# Changing a nanobody against a TetR/AcrR family regulator

The starting design is a 118-residue nanobody that lies across a helical surface of its target, a TetR/AcrR family transcriptional regulator from Bacteroidota. All structures and outcomes here are computed predictions, untested by experiment.

Target sequence: MYATISKTKKTLIDAARELFASHGKNNTTMNDIAEASNKGRRTLYTYFKNKDEVYKAVIENEVNIVMQALSENAQSNLDPYEKLKSHIIIHLESIKNSVTRNGTLRADFFRDIYEVERTRRKMDTLELGLIQGILEEGVEKKEFKQTDTEVLSTIILYSLKGLEVPYIRQNIPKFEENKEEIVEVIFKGIRRNH

Starting nanobody: EVQLVESGGGLVQPGGSLRLSCTASGMIGFIYSMGWYRQAPGNQRELAATIRNAGFTKYADSVKGRFTISRDKNTVYLQMNSLKPEDTAVYYCHLRVITEPLRRESYWGQGTQVTVSS

In silico complex, binder last:
């Protein structure tokens, strides 16, 4: 799905992520990243022209982690209904974990909305395809009712996007501890009665 | 622009095998489905096989057990075994993609002839 990055490049990205999370992008220099990674400035500049390129790589790596988890679910041996429920749970948990892991980056996200939005559009495109594939599998295996999978996958994606901030901020009381039951209630009607 | 390059067709005796391939190139969005449709003279184009980005496959009843679809990145393959005269058709590569801003598009290849004859 995504290209494998070198061990050295990953080390640089991980060091940068920690510095960005703790000190913020503006307070982190290329030299700080080189020192934190123990890789030297020349090695850092082999992979990245400047700090903005490192920041983009950090953001892309966070997206790749989420997309890898969602892809693994879609490829699993679960039946389509379980895949659909798991997809929703994985999406919400992965975004929450990414924000938690990158506390100061969350603040930088709001200030650098253009970079987040571009990365987000790429993620949305891939995720829409995964949701559509799960829905089409369910219809084809006669586990789901016949439905317009293109419309439904789009609605599910936008619903997930709309839930992200409320979920991260716990603005829906008791949802986190009951999310699997709530998702079941919302989606059980998609199943064919057997 | 998106381009599809198909190959692997030809003439084969009944019981024989062919392997079709189709490579997509150009400004492609996210490919969520690749597959093959076929059209015999005088008939409508019909699905032969598809494979989705998560690996889920679908086959027409007439080819189940004889055809195997697989995908490697932007290339889709159709292994056709135990070919019958009824499999004679033009085989078209088909892509379904999502592009920004979440638009669904599809693309068709030019087709490759498969002829199964004694």
């Amino acid at each position: 799905m995504y290209a494998t990055i070198s061990k050295t490049k990953k080390t640089l990205i991980d060091a940068a992520r920690e510095l960005f999370a703790s000190h913020g992008k503006n307070n982190t220099t290329m030299n700080d990243i080189a020192e934190a990674s123990n890789k030297g400035r020349r090695t850092l500049y082999t992979y990245f022209k400047n700090k903005d390129e490192v920041y983009k790589a950090v953001i892309e790596n966070e997206v790749n982690i989420v997309m890898q988890a969602l892809s693994e679910n879609a490829q699993s041996n679960l039946d389509p209904y379980e895949k659909l429920k798991s997809h929703i749970i994985i999406h919400l948990e992965s975004i929450k974990n990414s924000v938690t892991r990158n506390g100061t980056l969350r603040a930088d996200f709001f200030r650098d909305i253009y970079e987040v939005e571009r990365t987000r559009r790429k993620m949305d495109t891939l995720e829409l395809g995964l949701i559509q594939g799960i829905l089409e599998e369910g219809v084809e295996k006669k586990e789901f009712k016949q439905t317009d999978t293109e419309v439904l996958s789009t609605i599910i994606l936008y619903s997930l996007k709309g839930l992200e901030v409320p979920y991260i901020r716990q603005n829906i009381p008791k949802f986190e501890e009951n999310k699997e039951e709530i998702v079941e209630v919302i989606f059980k009607g998609i199943r064919r009665n057997h | 622009e998106v381009q599809l390059v198909e190959s692997g067709g030809g003439l084969v005796q009944p019981g024989g095998s062919l392997r079709l391939s189709c490579t997509a190139s150009g400004m492609i969005g996210f490919i969520y489905s690749m597959g093959w449709y076929r059209q015999a003279p005088g008939n409508q184009r019909e699905l032969a096989a598809t494979i989705r980005n998560a690996g889920f496959t679908k086959y027409a009843d007439s080819v189940k057990g004889r055809f195997t679809i697989s995908r490697d990145k932007n290339t889709v393959y159709l292994q056709m075994n135990s070919l019958k005269p009824e499999d004679t058709a033009v085989y078209y590569c088909h892509l379904r993609v999502i592009t920004e801003p979440l638009r669904r598009e599809s693309y068709w290849g030019q087709g490759t002839q498969v002829t199964v004859s004694s």

Residues are numbered sequentially along each chain, without an antibody numbering scheme. In CDR1, the binder's F30 and Y32 rest on the target around G129. In CDR2, R52 and K58 form salt bridges with target E136 and E140, and F56 lies against E137, E140 and K141. In CDR3, I98 and L102 cover target T125 and L128, while R104 hydrogen-bonds to Q132, S153 and T154.

Each round makes a change to the incumbent, the best design so far, and is judged against it.

## Round 1: Y32G

Is the Y32G variant predicted to bind less or more avidly than the incumbent?

Result: Less avidly.

The binder's Y32 packs against target G129 and Q132. Glycine removes that side chain, and the variant cannot be placed reliably. Target G129 has no side chain either, so the binder probably needs to supply the bulk here. The starting design stays.

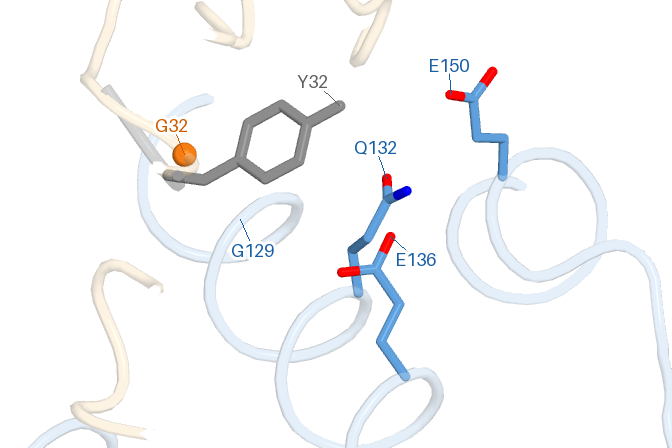
Y32G laid onto the earlier pose near target G129, Q132, E136 and E150, with the old side chain gray, the new one orange and target residues blue. The close-ups each come from a single predicted structure, whose polar contacts are dashed; the description keeps to bonds found in a majority of the models.

## Round 2: I98R

Would I98R be expected to give a better binder than the incumbent?

Result: No, a much worse one.

I98 in CDR3 sits on target T125 and L128. With arginine, no dependable pose emerges. A long, charged side chain is probably a poor match for this small, largely nonpolar patch. I98 stays.

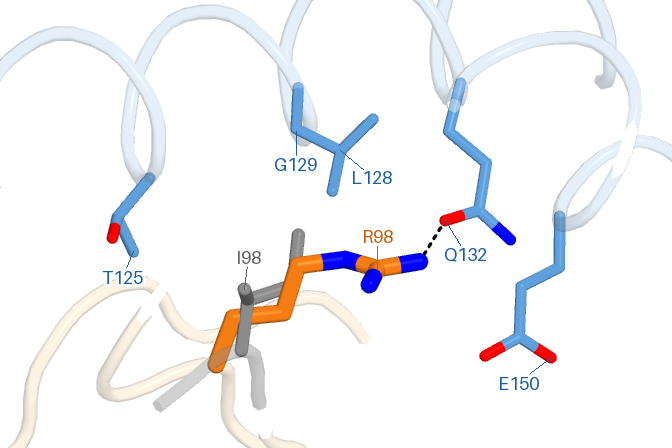
I98R with target T125, L128, G129, Q132 and E150.

## Round 3: Y32L

True or false: Y32L strengthens predicted binding.

Result: True, predicted binding improves.

Leucine touches the same target residues as tyrosine, G129 and Q132. Elsewhere, the binder's F30 gains target L130, while L102 loses L157 and Y158. Leucine may fill the space enough while letting CDR1 settle more comfortably than the larger ring does. Y32L is carried forward.

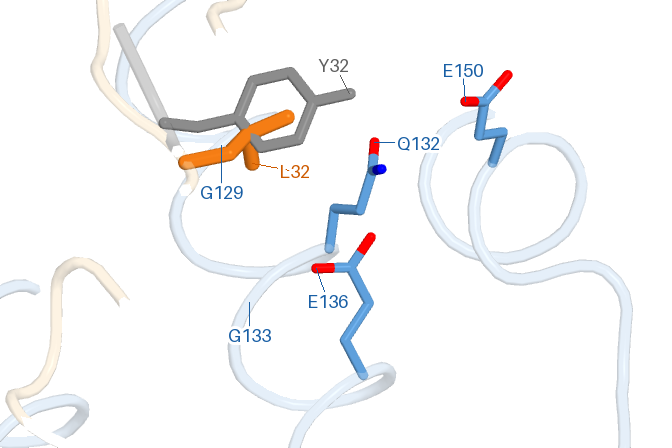
Y32L with target G129, Q132, G133, E136 and E150.

## Round 4: E100D

Does the E100D variant bind less or more avidly in the model?

Result: About equally avidly.

E100 in CDR3 only grazes target R121, K122 and T125, whereas the shorter aspartate forms a salt bridge with R121. The binder's R96 and R104 gain bridges to target E150, but R52 and R96 lose theirs to E136, and L32 leaves G129. Gains and losses may simply cancel. E100 stays.

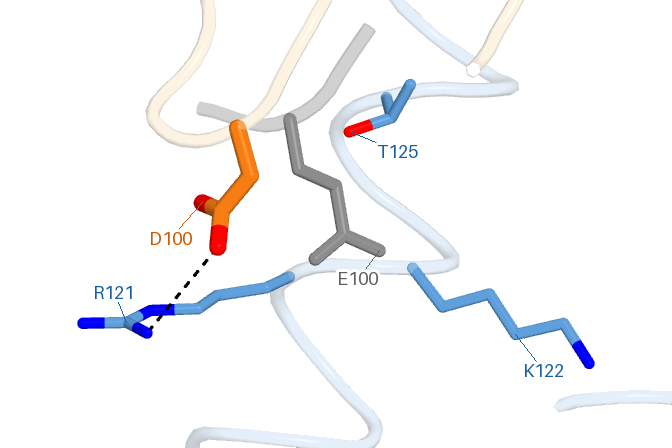
E100D with target R121, K122 and T125.

## Round 5: F56Y

Would ordering F56Y give a better binder, going by the prediction?

Result: Yes, a better binder.

F56 in CDR2 rests against target E137, E140 and K141; tyrosine keeps only E140 and K141. Its hydroxyl may suit these charged surroundings, but no new hydrogen bond appears, so the contacts do not explain the gain. F56Y joins Y32L in the incumbent.

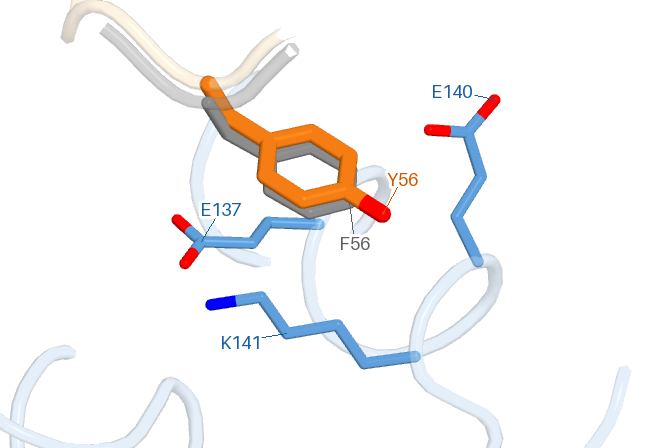
F56Y with target E137, E140 and K141.

## Round 6: R104V

True or false: R104V strengthens modelled binding.

Result: False; modelled binding gets much weaker.

R104 in CDR3 lies along target L128 and E150 and hydrogen-bonds to Q132, S153, T154 and the backbone of E150. Valine has neither the reach nor the side-chain donors for this, and the variant finds no convincing pose. The arginine appears to be an anchor, and it stays.

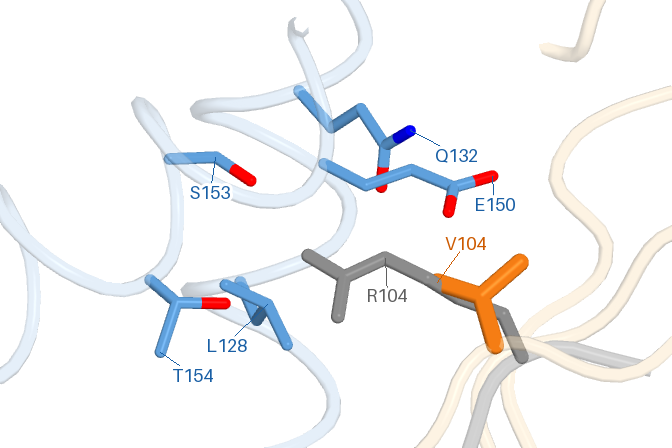
R104V with target L128, Q132, E150, S153 and T154.

## Round 7: R52I

Is the R52I variant expected to bind less or more avidly?

Result: About equally avidly.

R52 in CDR2 forms salt bridges with target E136 and E140. Isoleucine gives these up and leans on E137. The binder's Y56 gains contact with E137, K58 with E140, and E100 bridges to R121, while A54 leaves target Q75. The arginine's bridges seem dispensable, perhaps because other contacts compensate. The incumbent is unchanged.

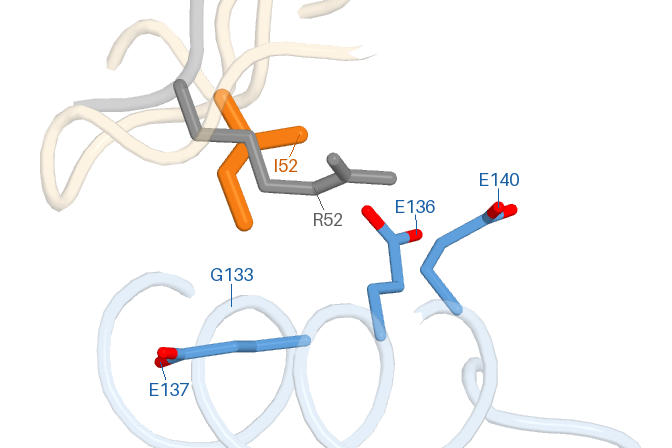
R52I with target G133, E136, E137 and E140.

## Round 8: L32Y

Would L32Y, restoring the original tyrosine in a design that now carries Y56, give a better predicted binder?

Result: No, a much worse one.

Both side chains touch target G129 and Q132. With tyrosine, the binder's F30 loses L130 and gains T125, and Y56 adds packing on E137 and a hydrogen bond to E140. Together with round 3, this suggests that leucine helps F30 reach L130 in this pose, though the contacts hardly account for the size of the drop. L32 stays.

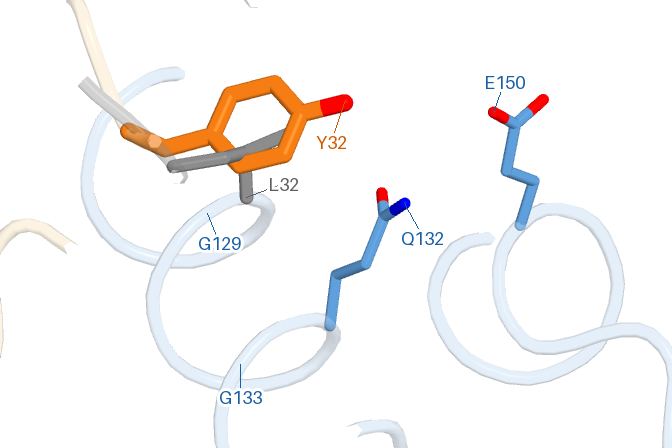
L32Y with target G129, Q132, G133 and E150.

## Round 9: I98L

True or false: I98L strengthens computed binding.

Result: False; computed binding gets much weaker.

Leucine matches isoleucine in size and hydrophobicity, yet the fit on target T125 and L128 gives way to an uncertain pose. Charge therefore cannot be the whole story at binder position 98. Isoleucine branches closer to the backbone, which may matter for packing or for the loop's shape. I98 stays.

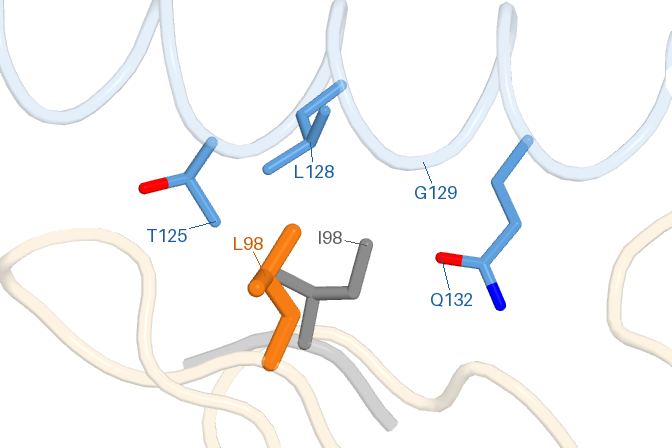
I98L with target T125, L128, G129 and Q132.

## Round 10: R52N

Is the R52N variant predicted to bind less or more avidly?

Result: More avidly.

The binder's R52 bridges to target E136 and E140, whereas asparagine hydrogen-bonds to the backbone of G129. The pose shifts, and the binder's F30 moves from target L126, G129 and L130 to R121, K122 and T125.

Removing arginine alone is unlikely to explain the gain, since isoleucine made little difference. A short polar side chain can reach the backbone exposed at a glycine, and that may favor the new pose. R52N joins Y32L + F56Y in the incumbent.

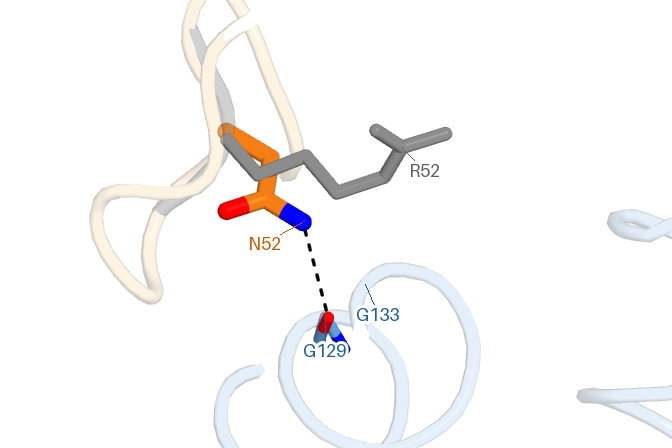
R52N with target G129 and G133, the old binder laid onto the new pose.

## Round 11: E100D

Would E100D be expected to give a better binder now that the incumbent carries N52?

Result: No, a much worse one.

Glutamate and aspartate both form a salt bridge with target R121, so the contacts leave the drop unexplained. The shorter side chain may be harder to accommodate in the shifted pose. A change that was neutral in round 4 is costly in this background, and E100 stays.

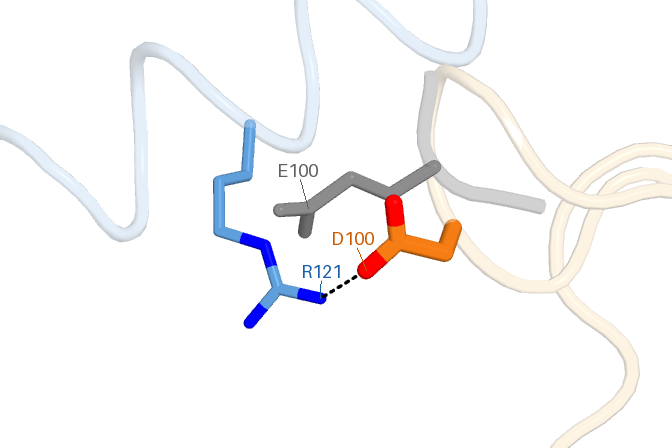
E100D with target R121, the old binder laid onto the new pose.

## Round 12: L32Y

True or false: with N52 in place, L32Y strengthens predicted binding.

Result: False; predicted binding is essentially unchanged.

The binder's L32 now touches target L128. Tyrosine packs on L128, G129 and Q132 and hydrogen-bonds to Q132 and the L128 backbone, but the binder's E100 comes close to the like-charged target E117. The extra contacts bring no net gain. Leucine's earlier advantage seems to depend on the pose, perhaps because F30 has already left L130. L32 stays.

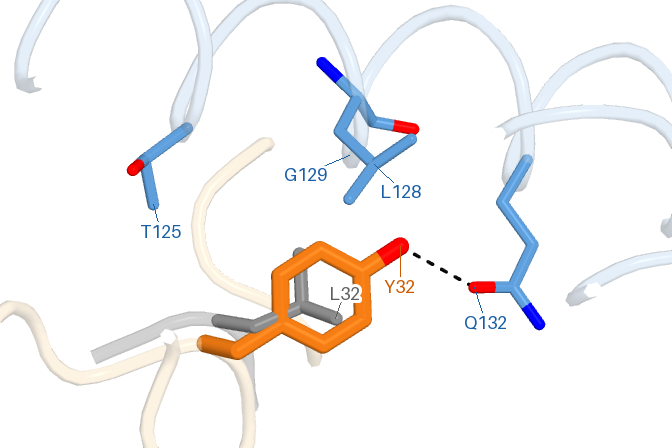
L32Y with target T125, L128, G129 and Q132.

## Round 13: Y56R

Does the Y56R variant bind less or more avidly in the model?

Result: Much less avidly.

The binder's Y56 now lies over target G133, E136 and E137 and hydrogen-bonds to E140. Arginine forms a salt bridge with E140 and touches E137, but also crowds the positively charged K141. The pose shifts: the binder's N52 loses its bond to G129, and F30 swaps R121 and K122 for L126 and G129. The new bridge apparently cannot make up for the lost ring and the nearby repulsion. Y56 stays.

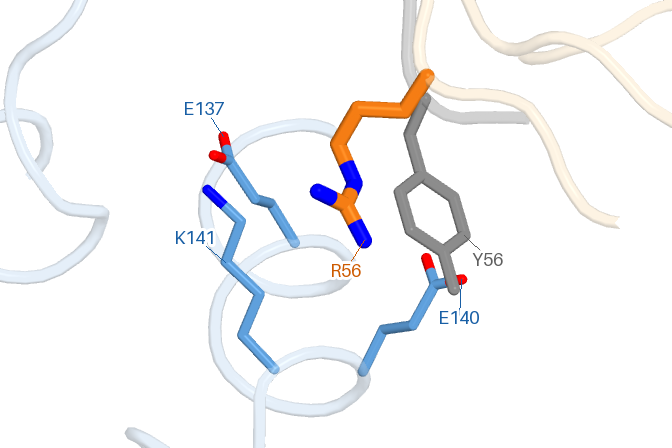
Y56R with target E137, E140 and K141, the old binder laid onto the new pose.

## Round 14: Y56G

Would ordering Y56G give a better binder, according to the prediction?

Result: No, a much worse one.

Glycine gives up the tyrosine's packing and hydrogen bond and makes no lasting contact. The pose shifts here too, with the binder's F30 sliding from target R121, K122 and T125 back to L126, G129 and L130. As both arginine and glycine move the binder, Y56 probably helps hold the whole arrangement. It stays.

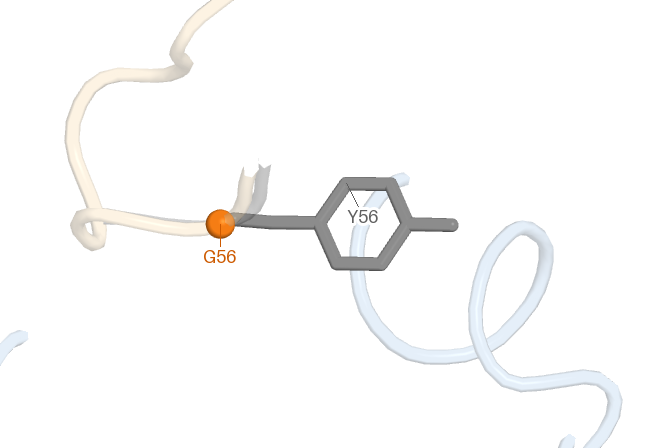
Y56G with the old binder laid onto the new pose and no target residue close enough to be drawn.

## Round 15: F30K

True or false: F30K strengthens modelled binding.

Result: False; modelled binding gets weaker.

F30 in CDR1 rests against target R118, R121, K122 and T125; lysine retains only T125. The binder's N53 also loses L126, and I98 loses T125 and L128. An aromatic ring can lie against long basic side chains, whereas another positive charge is probably repelled. F30 stays.

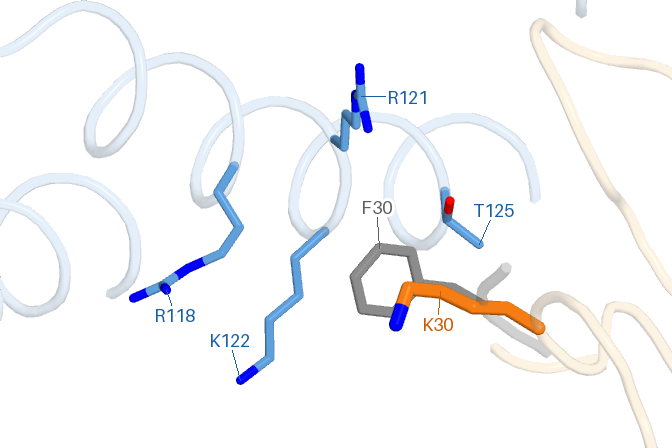
F30K with target R118, R121, K122 and T125.

## The best design: Y32L + R52N + F56Y

The incumbent from round 10 is the best overall. It is predicted to bind far better than the starting design, with a confidently modelled interface.

Final nanobody: EVQLVESGGGLVQPGGSLRLSCTASGMIGFILSMGWYRQAPGNQRELAATINNAGYTKYADSVKGRFTISRDKNTVYLQMNSLKPEDTAVYYCHLRVITEPLRRESYWGQGTQVTVSS

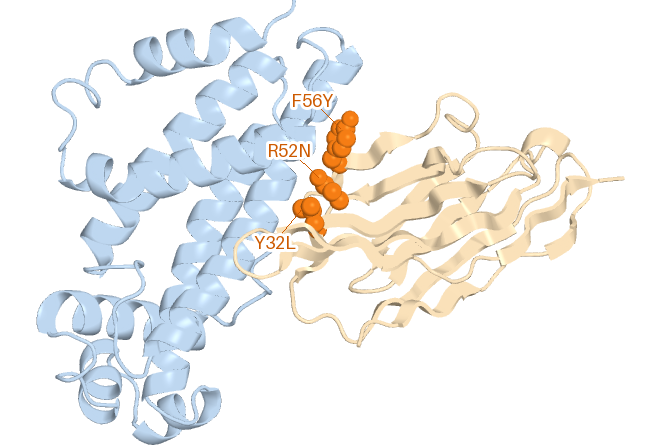
The whole final complex, with the target pale blue, the binder pale orange and the side chains that differ from the start as orange spheres.

## What this target wants from a binder

The predictions favor a CDR3 anchored by R104, which reaches target Q132, E150, S153 and T154, and by I98 on target T125 and L128. Valine at binder position 104 does badly, as do arginine and even leucine at 98. Position 100 favors glutamate opposite target R121, since aspartate is neutral in one background and harmful in another.

In CDR2, they favor a short polar asparagine at 52, bonded to the target's G129 backbone, and tyrosine at 56, covering G133, E136 and E137 and bonding to E140. Arginine is not the best choice at either position, despite the acidic surface, and glycine at 56 should be avoided.

In CDR1, they favor aromatic F30 over lysine against the basic patch of target R118, R121 and K122. Binder position 32 appears to need some bulk: glycine does poorly, and leucine matches or beats tyrosine, depending on the pose.

The final model also has binder L102 on target L157 and Y158, and salt bridges from binder K58, K64 and R96 to target E136, E140 and E150, respectively. These positions were never changed, so their importance is unknown. Overall, the predictions favor side chains that fit the current pose, and an added salt bridge or hydrogen bond is no guarantee of improvement.